# Recognizing a Strand Surface on Pyridoxamine 5'-Phosphate Oxidase

This site on a Streptomyces pyridoxamine 5'-phosphate oxidase poses a mixed chemical problem. Its strands and loops expose nonpolar side chains, including a tryptophan, among charged groups. A binder must cover the former while accommodating the latter.

Target sequence: MYPNDGFRELDRQECLRLLAKVPVGRIVHTRQALPAVLPLNFSLDGDGAVLLRTSAASELVRAIDGSVVAFEADEVDAVAHSGWSVVVTGSAAVVTDPVERERLTRTGPRSWVTSPEEVFVRIEPELVTGRALMGGRTLRGLDPSR

Starting minibinder, 80 residues: MTEQEAYNERVGSAFARALRSLIAEMLESGNVDAAYQSIREAFDEIPTEGFSPGQLREYESLRARLNREYARYLARKRRQ

All structures and binding effects here come from structure prediction, not from the bench. Each step changes binder residues in the reference, the best design so far.

## Step 1: Positions 3, 31 and 51

Glu3 changes to Arg, Asn31 to Met and Phe51 to Leu. Glu3 pairs with target Arg110, while in the loops Asn31 grazes target Leu34 and Phe51 rests on target Trp112. With these changes, the binder is predicted to fall far below the reference. Met31 reaches target Leu34 and Pro35, but Arg3 and Leu51 hold no steady contact, losses that probably outweigh the gain.

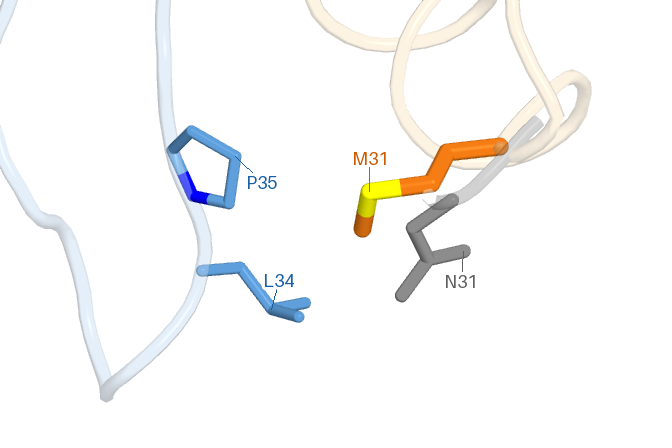
Asn31 to Met beside target Leu34 and Pro35, with the old side chain gray, the new orange and target residues blue. These views use one predicted model apiece and draw its polar contacts as dashes; the text goes by what most predictions agree on, which may be fewer bonds.

## Step 2: Positions 8 and 10

In helix 1, Asn8 changes to Tyr and Arg10 to Glu. Asn8 touches target Trp112; Arg10 lies on target Pro23 and hydrogen-bonds to the target's Lys21 backbone. The predicted outcome is a much looser binder, with no reliable placement. Glutamate cannot replace arginine as a hydrogen-bond donor, and tyrosine may be too bulky.

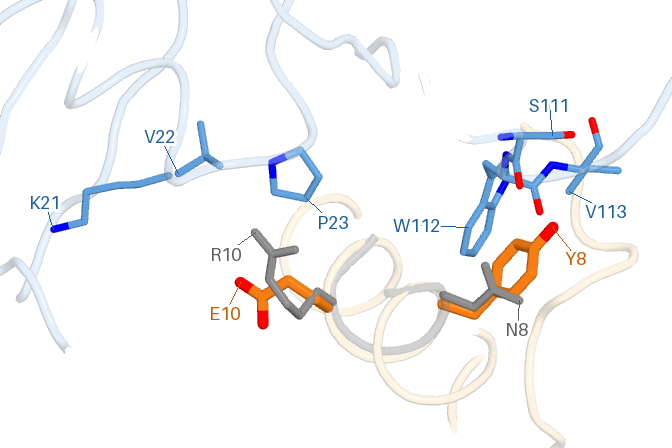
Arg10 to Glu and Asn8 to Tyr, overlaid on the earlier pose near target Lys21, Pro23 and Trp112.

## Step 3: Positions 25 and 80

Glu25, salt-bridged to target Arg26, changes to Ala, and the noncontacting terminal Gln80 to Arg. The computed call is that binding is down. Neither new residue engages the target, so the lost salt bridge is the likelier cause.

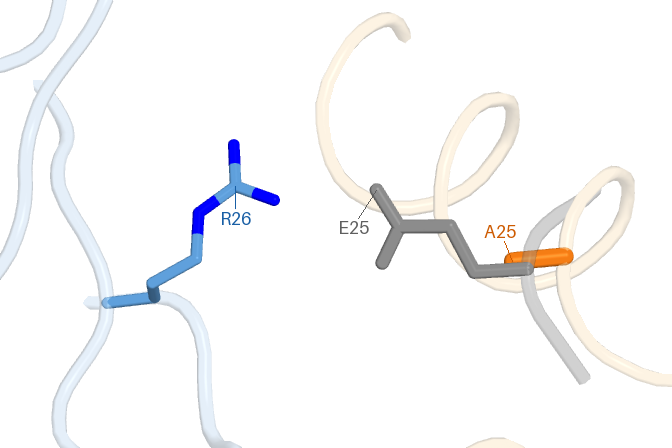
Glu25 to Ala beside target Arg26.

## Step 4: Positions 3 and 15

Glu3 changes to Trp and Phe15 to Trp. Glu3 pairs with target Arg110, and Phe15 sits centrally against target Val24, Pro39, Leu40, Asn41 and Trp112. The predicted verdict is sharply reduced binding. No trustworthy pose emerges; tryptophan may overfill the space at 15, though its effect is not isolated.

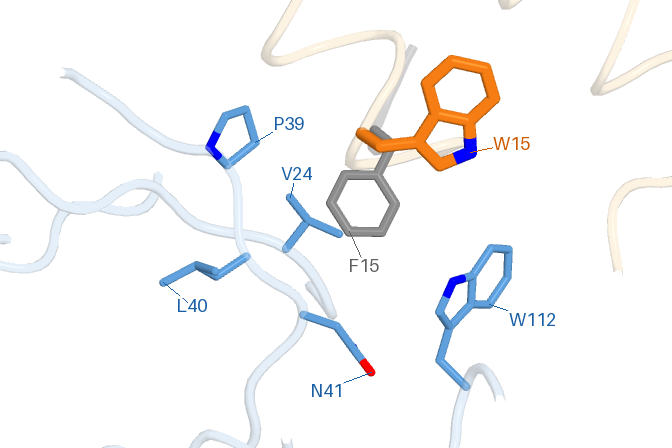
Phe15 to Trp, overlaid on the earlier pose among target Val24, Pro39, Leu40, Asn41 and Trp112.

## Step 5: Positions 7, 18 and 42

Tyr7 changes to Leu, Ala18 to Leu and Ala42 to Arg. Tyr7 hydrogen-bonds to target Asn41 and touches target Arg110; Ala18 meets target Pro39, which Ala42 skims from helix 2. The set is modelled as strongly destabilizing for binding. Placement becomes uncertain, plausibly because a hydrogen bond disappears while two closely set alanines grow.

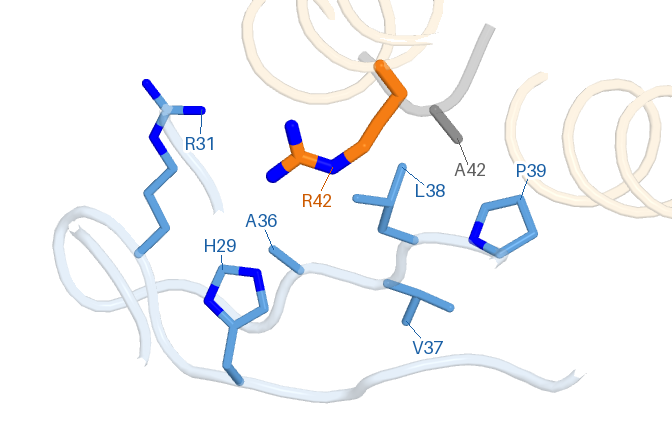
Ala42 to Arg near target Val37, Leu38 and Pro39.

## Step 6: Positions 15, 21 and 45

The central Phe15 changes to Met, Ser21 to Arg and Glu45 to Phe. Ser21 brushes target Arg26, and Glu45 lies against target Leu38. As a result, predicted affinity is gained, and this design becomes the reference.

Met15 keeps all of phenylalanine's partners. Arg21 forms a salt bridge to target Asp74, despite the like charge of target Arg26 nearby, and Phe45 covers target Leu38, Leu40 and Leu60. Flexible packing, charge pairing and nonpolar burial could each contribute.

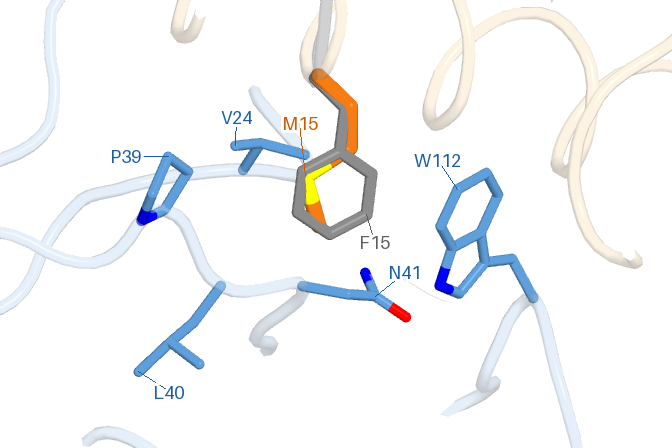
Phe15 to Met among target Val24, Pro39, Leu40, Asn41 and Trp112.

## Step 7: Positions 16, 45 and 80

Ala16 changes to Leu, Phe45 back to Glu and Gln80 to Arg. Only Phe45 contacts the target, at the three leucines. With these changes, the binder is expected to track the reference closely, and they are not kept. Glu45 touches only target Leu38, while binder Ile46 and Gly50 gain contacts. The ring at 45 appears dispensable.

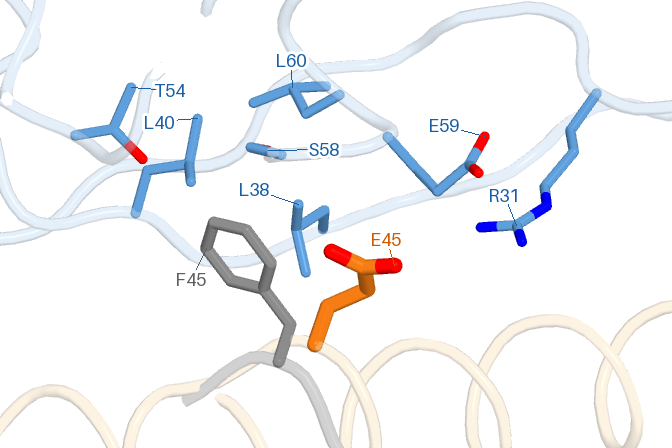
Phe45 to Glu near target Leu38, Leu40 and Leu60.

## Step 8: Positions 10, 12 and 41

Arg10 changes to Met, Gly12 to Ala and Glu41 to Asn. Arg10 bonds to the target's Lys21 backbone, Gly12 grazes target Trp112, and Glu41 packs and pairs with target Arg31. The predicted outcome is a looser binder. Met10 still touches target Pro23 but loses the hydrogen bond, and Asn41 disengages. Either polar loss could be responsible.

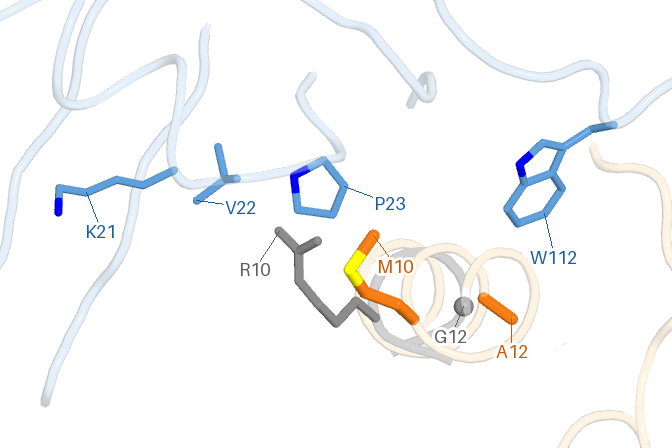
Arg10 to Met and Gly12 to Ala near target Lys21, Pro23 and Trp112.

## Step 9: Positions 15 and 21

The central Met15 changes to Leu, and Arg21, partner of target Asp74, back to Ser. The computed call is that binding is down. Leu15 misses target Asn41, and Ser21 forms no salt bridge. This suggests that Met15, Arg21 or both underlie the gain in step 6.

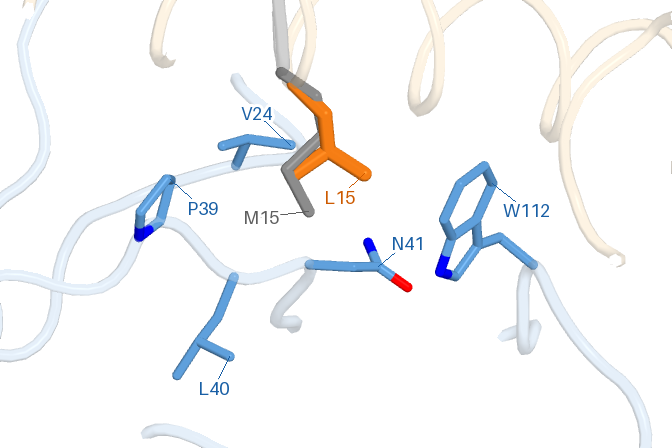
Met15 to Leu among target Val24, Pro39, Leu40, Asn41 and Trp112.

## Step 10: Positions 13 and 39

Ser13 in helix 1 changes to Ala, and Ile39 in helix 2 to Val. Neither has a steady target contact. The predicted verdict is improved binding, making this the new reference. The replacements also stay clear of the target, so contacts do not explain the gain; alanine's preference for helices may help.

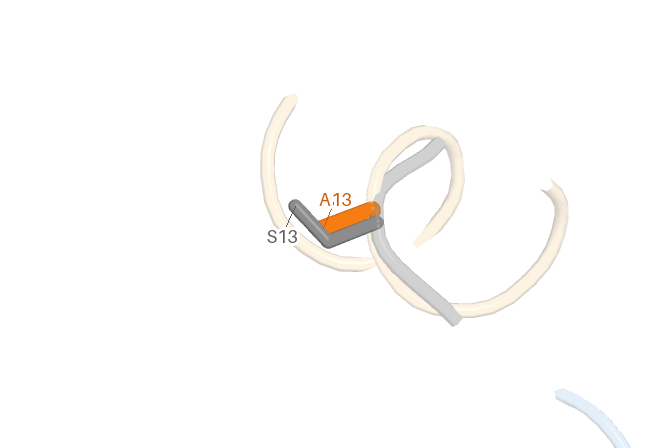
Ser13 to Ala, with no target residue close enough to draw.

## Step 11: Positions 42 and 51

Ala42, which skims target Val37 to Pro39, changes to Pro, and Phe51, on target Trp112, to Leu. The pair is modelled as strongly destabilizing for binding. Pro42 meets target Leu38 and Pro39, but Leu51 disengages, and binder Met15, Glu41 and Phe45 lose contacts. Proline may distort helix 2, compounding the loss of the ring.

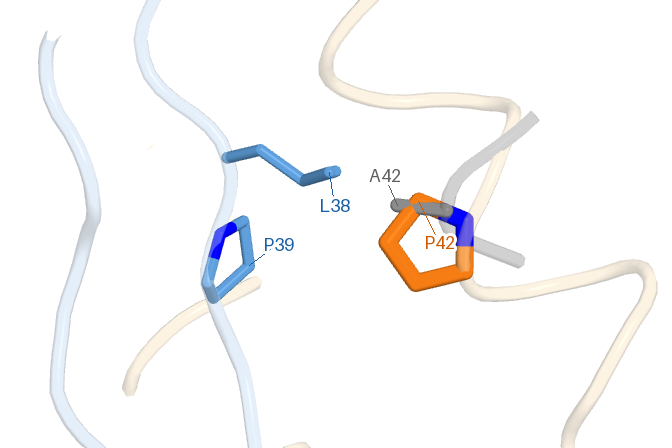
Ala42 to Pro beside target Leu38 and Pro39, with the old binder overlaid on the new pose.

## Step 12: Positions 4, 7 and 41

Gln4 changes to Asn, Tyr7 to Leu and Glu41 to Asp. Gln4 touches target Arg110, Tyr7 now spans target Pro23 and Asn41, and Glu41 holds target Arg31. As a result, much predicted affinity is lost. Asn4 hydrogen-bonds to target Arg110, and Asp41 keeps the salt bridge without the packing. Leu7 loses both of tyrosine's partners, a likely cost given step 5.

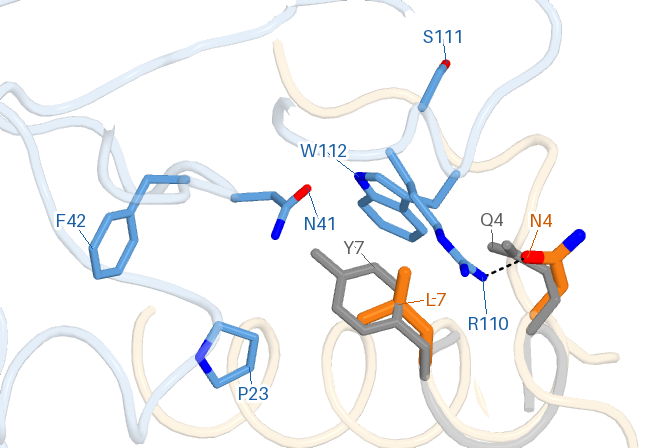
Tyr7 to Leu and Gln4 to Asn near target Pro23, Asn41 and Arg110.

## Step 13: Positions 41 and 45

Glu41, paired with target Arg31, changes to Gln, and Phe45, on the target's leucines, to Tyr. With these changes, the binder is predicted to match the reference, which stays. Tyr45 touches only target Leu38. Gln41 packs and hydrogen-bonds with target Arg31, suggesting that reach matters more than charge here.

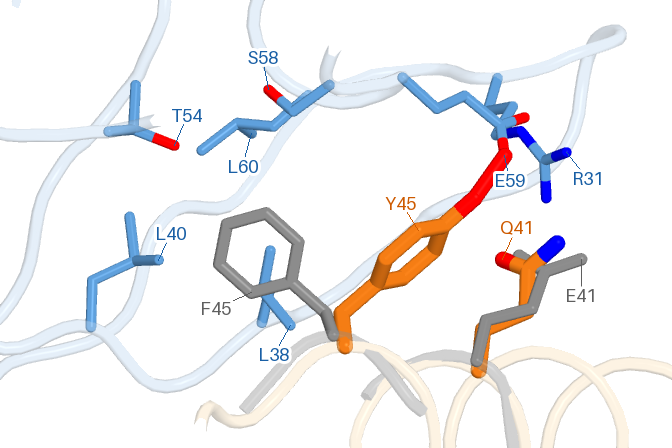
Phe45 to Tyr and Glu41 to Gln near target Arg31, Leu38, Leu40 and Leu60.

## Step 14: Positions 49, 50 and 51

Glu49 changes to Arg, Gly50 to Phe and Phe51 to Leu. In this loop, the first two brush target Val113, and Phe51 rests on target Trp112. The predicted outcome is a far looser binder. All three replacements merely graze the target, and binder Glu25 loses its salt bridge. A ring at 50 apparently cannot replace the one at 51.

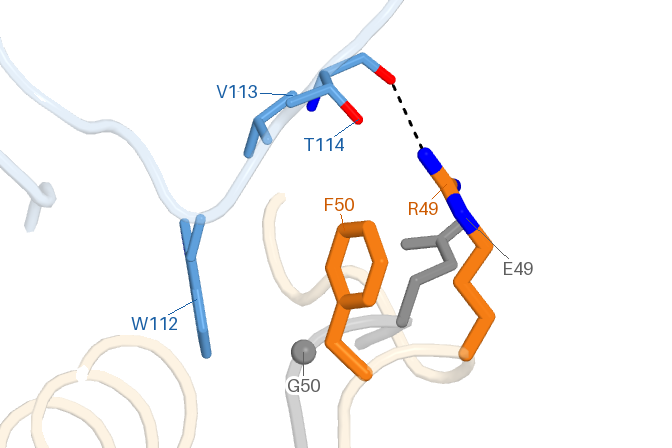
Gly50 to Phe and Glu49 to Arg near target Trp112, Val113 and Thr114.

## Step 15: Positions 14 and 15

Ala14, against target Val24, changes to Leu, and the central Met15 to Ile. The computed call is that binding is sharply down. Leu14 adds target Pro23, but Ile15 retains only target Val24 and Trp112. Branched isoleucine probably lacks the necessary reach, and Leu14 may wedge the helix away.

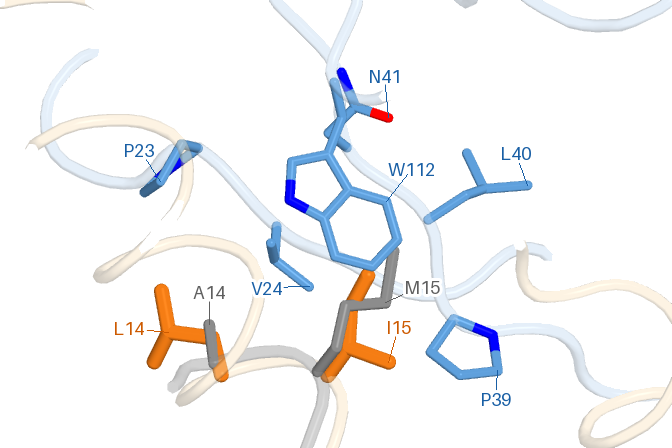
Met15 to Ile and Ala14 to Leu near target Pro23, Val24, Pro39 and Trp112.

## Step 16: Positions 3 and 40

Glu3 changes to Asp and Arg40 to Ala; neither steadily contacts the target in this reference. The predicted verdict is unchanged binding, and the reference stays. Asp3 only brushes target Arg110 and Ala40 remains uninvolved, consistent with peripheral roles.

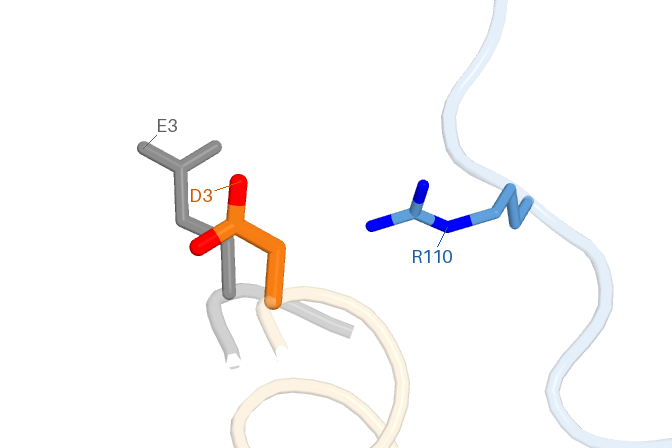
Glu3 to Asp beside target Arg110.

## Step 17: Positions 18 and 41

Ala18, on target Pro39, changes to Ser, and Glu41, on target Arg31, to Thr. The pair is modelled as strongly destabilizing for binding. Ser18 keeps its contact, Thr41 scarcely reaches its partner, and binder Glu25 loses its salt bridge. A hydroxyl may suit the nonpolar proline poorly, and threonine is probably too short.

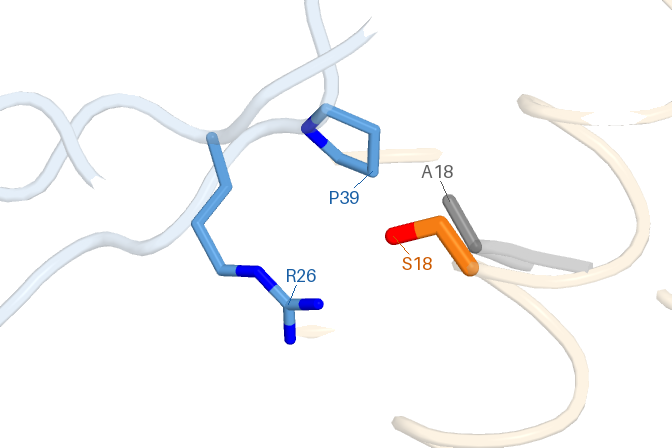
Ala18 to Ser near target Arg26 and Pro39.

## Step 18: Positions 25, 42 and 50

Glu25 changes to Asn, Ala42 to Phe and Gly50 to Ala. Glu25 pairs with target Arg26, Ala42 skims target Val37 to Pro39, and Gly50 brushes target Trp112. As a result, much predicted affinity is lost. Asn25 disengages, Phe42 lands on target Trp112, and binder Leu22, Glu41 and Phe45 lose contacts. Bulk at 42 may shift the binder.

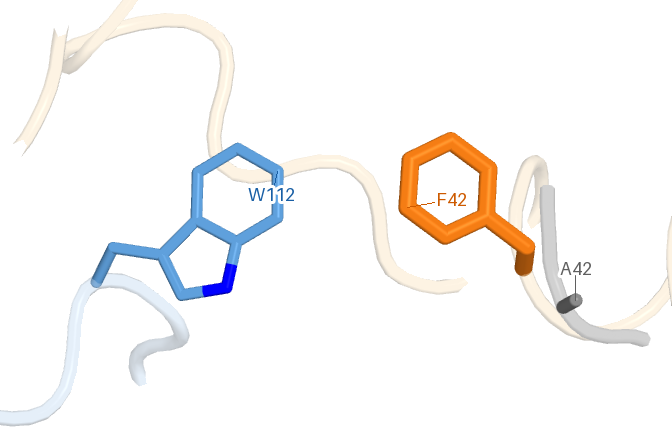
Ala42 to Phe beside target Trp112, with the old binder overlaid on the new pose.

## What this target wants

The best design comes from step 10 and carries Ala13, Met15, Arg21, Val39 and Phe45. It is predicted to outbind the start, with a confidently modelled interface.

Final sequence: MTEQEAYNERVGAAMARALRRLIAEMLESGNVDAAYQSVREAFDFIPTEGFSPGQLREYESLRARLNREYARYLARKRRQ

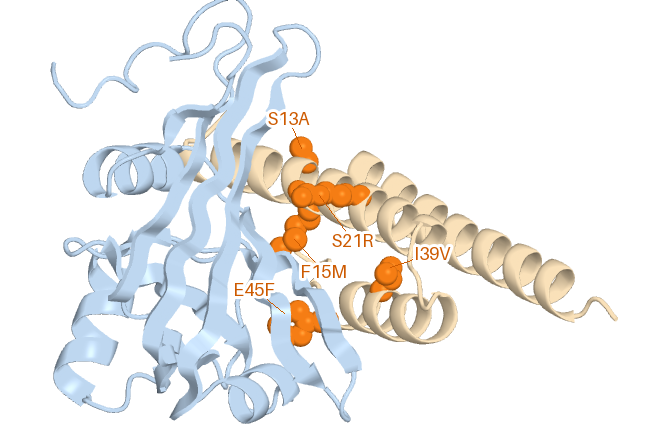
The final complex, with the target pale blue, the binder pale orange and side chains that differ from the start as orange spheres.

The predictions favor a nonpolar center with a long, flexible methionine at binder position 15, flanked by Val11 and Leu22. They favor small side chains at 14, 18 and 42, and Phe51 against target Trp112.

Around this center, they favor polar groups that reach their partners: Tyr7 to target Asn41, Arg10 to the target's Lys21 backbone, Arg21 to target Asp74, Glu25 to target Arg26, and Glu or Gln at 41 to target Arg31. Position 45 is tolerant.

Most changes come in groups, so individual blame remains uncertain. Still, the predictions argue against branched or oversized residues at 15, bulk or proline at 42, shorter residues at 25 and 41, and leucine in place of the rings at 7 and 51.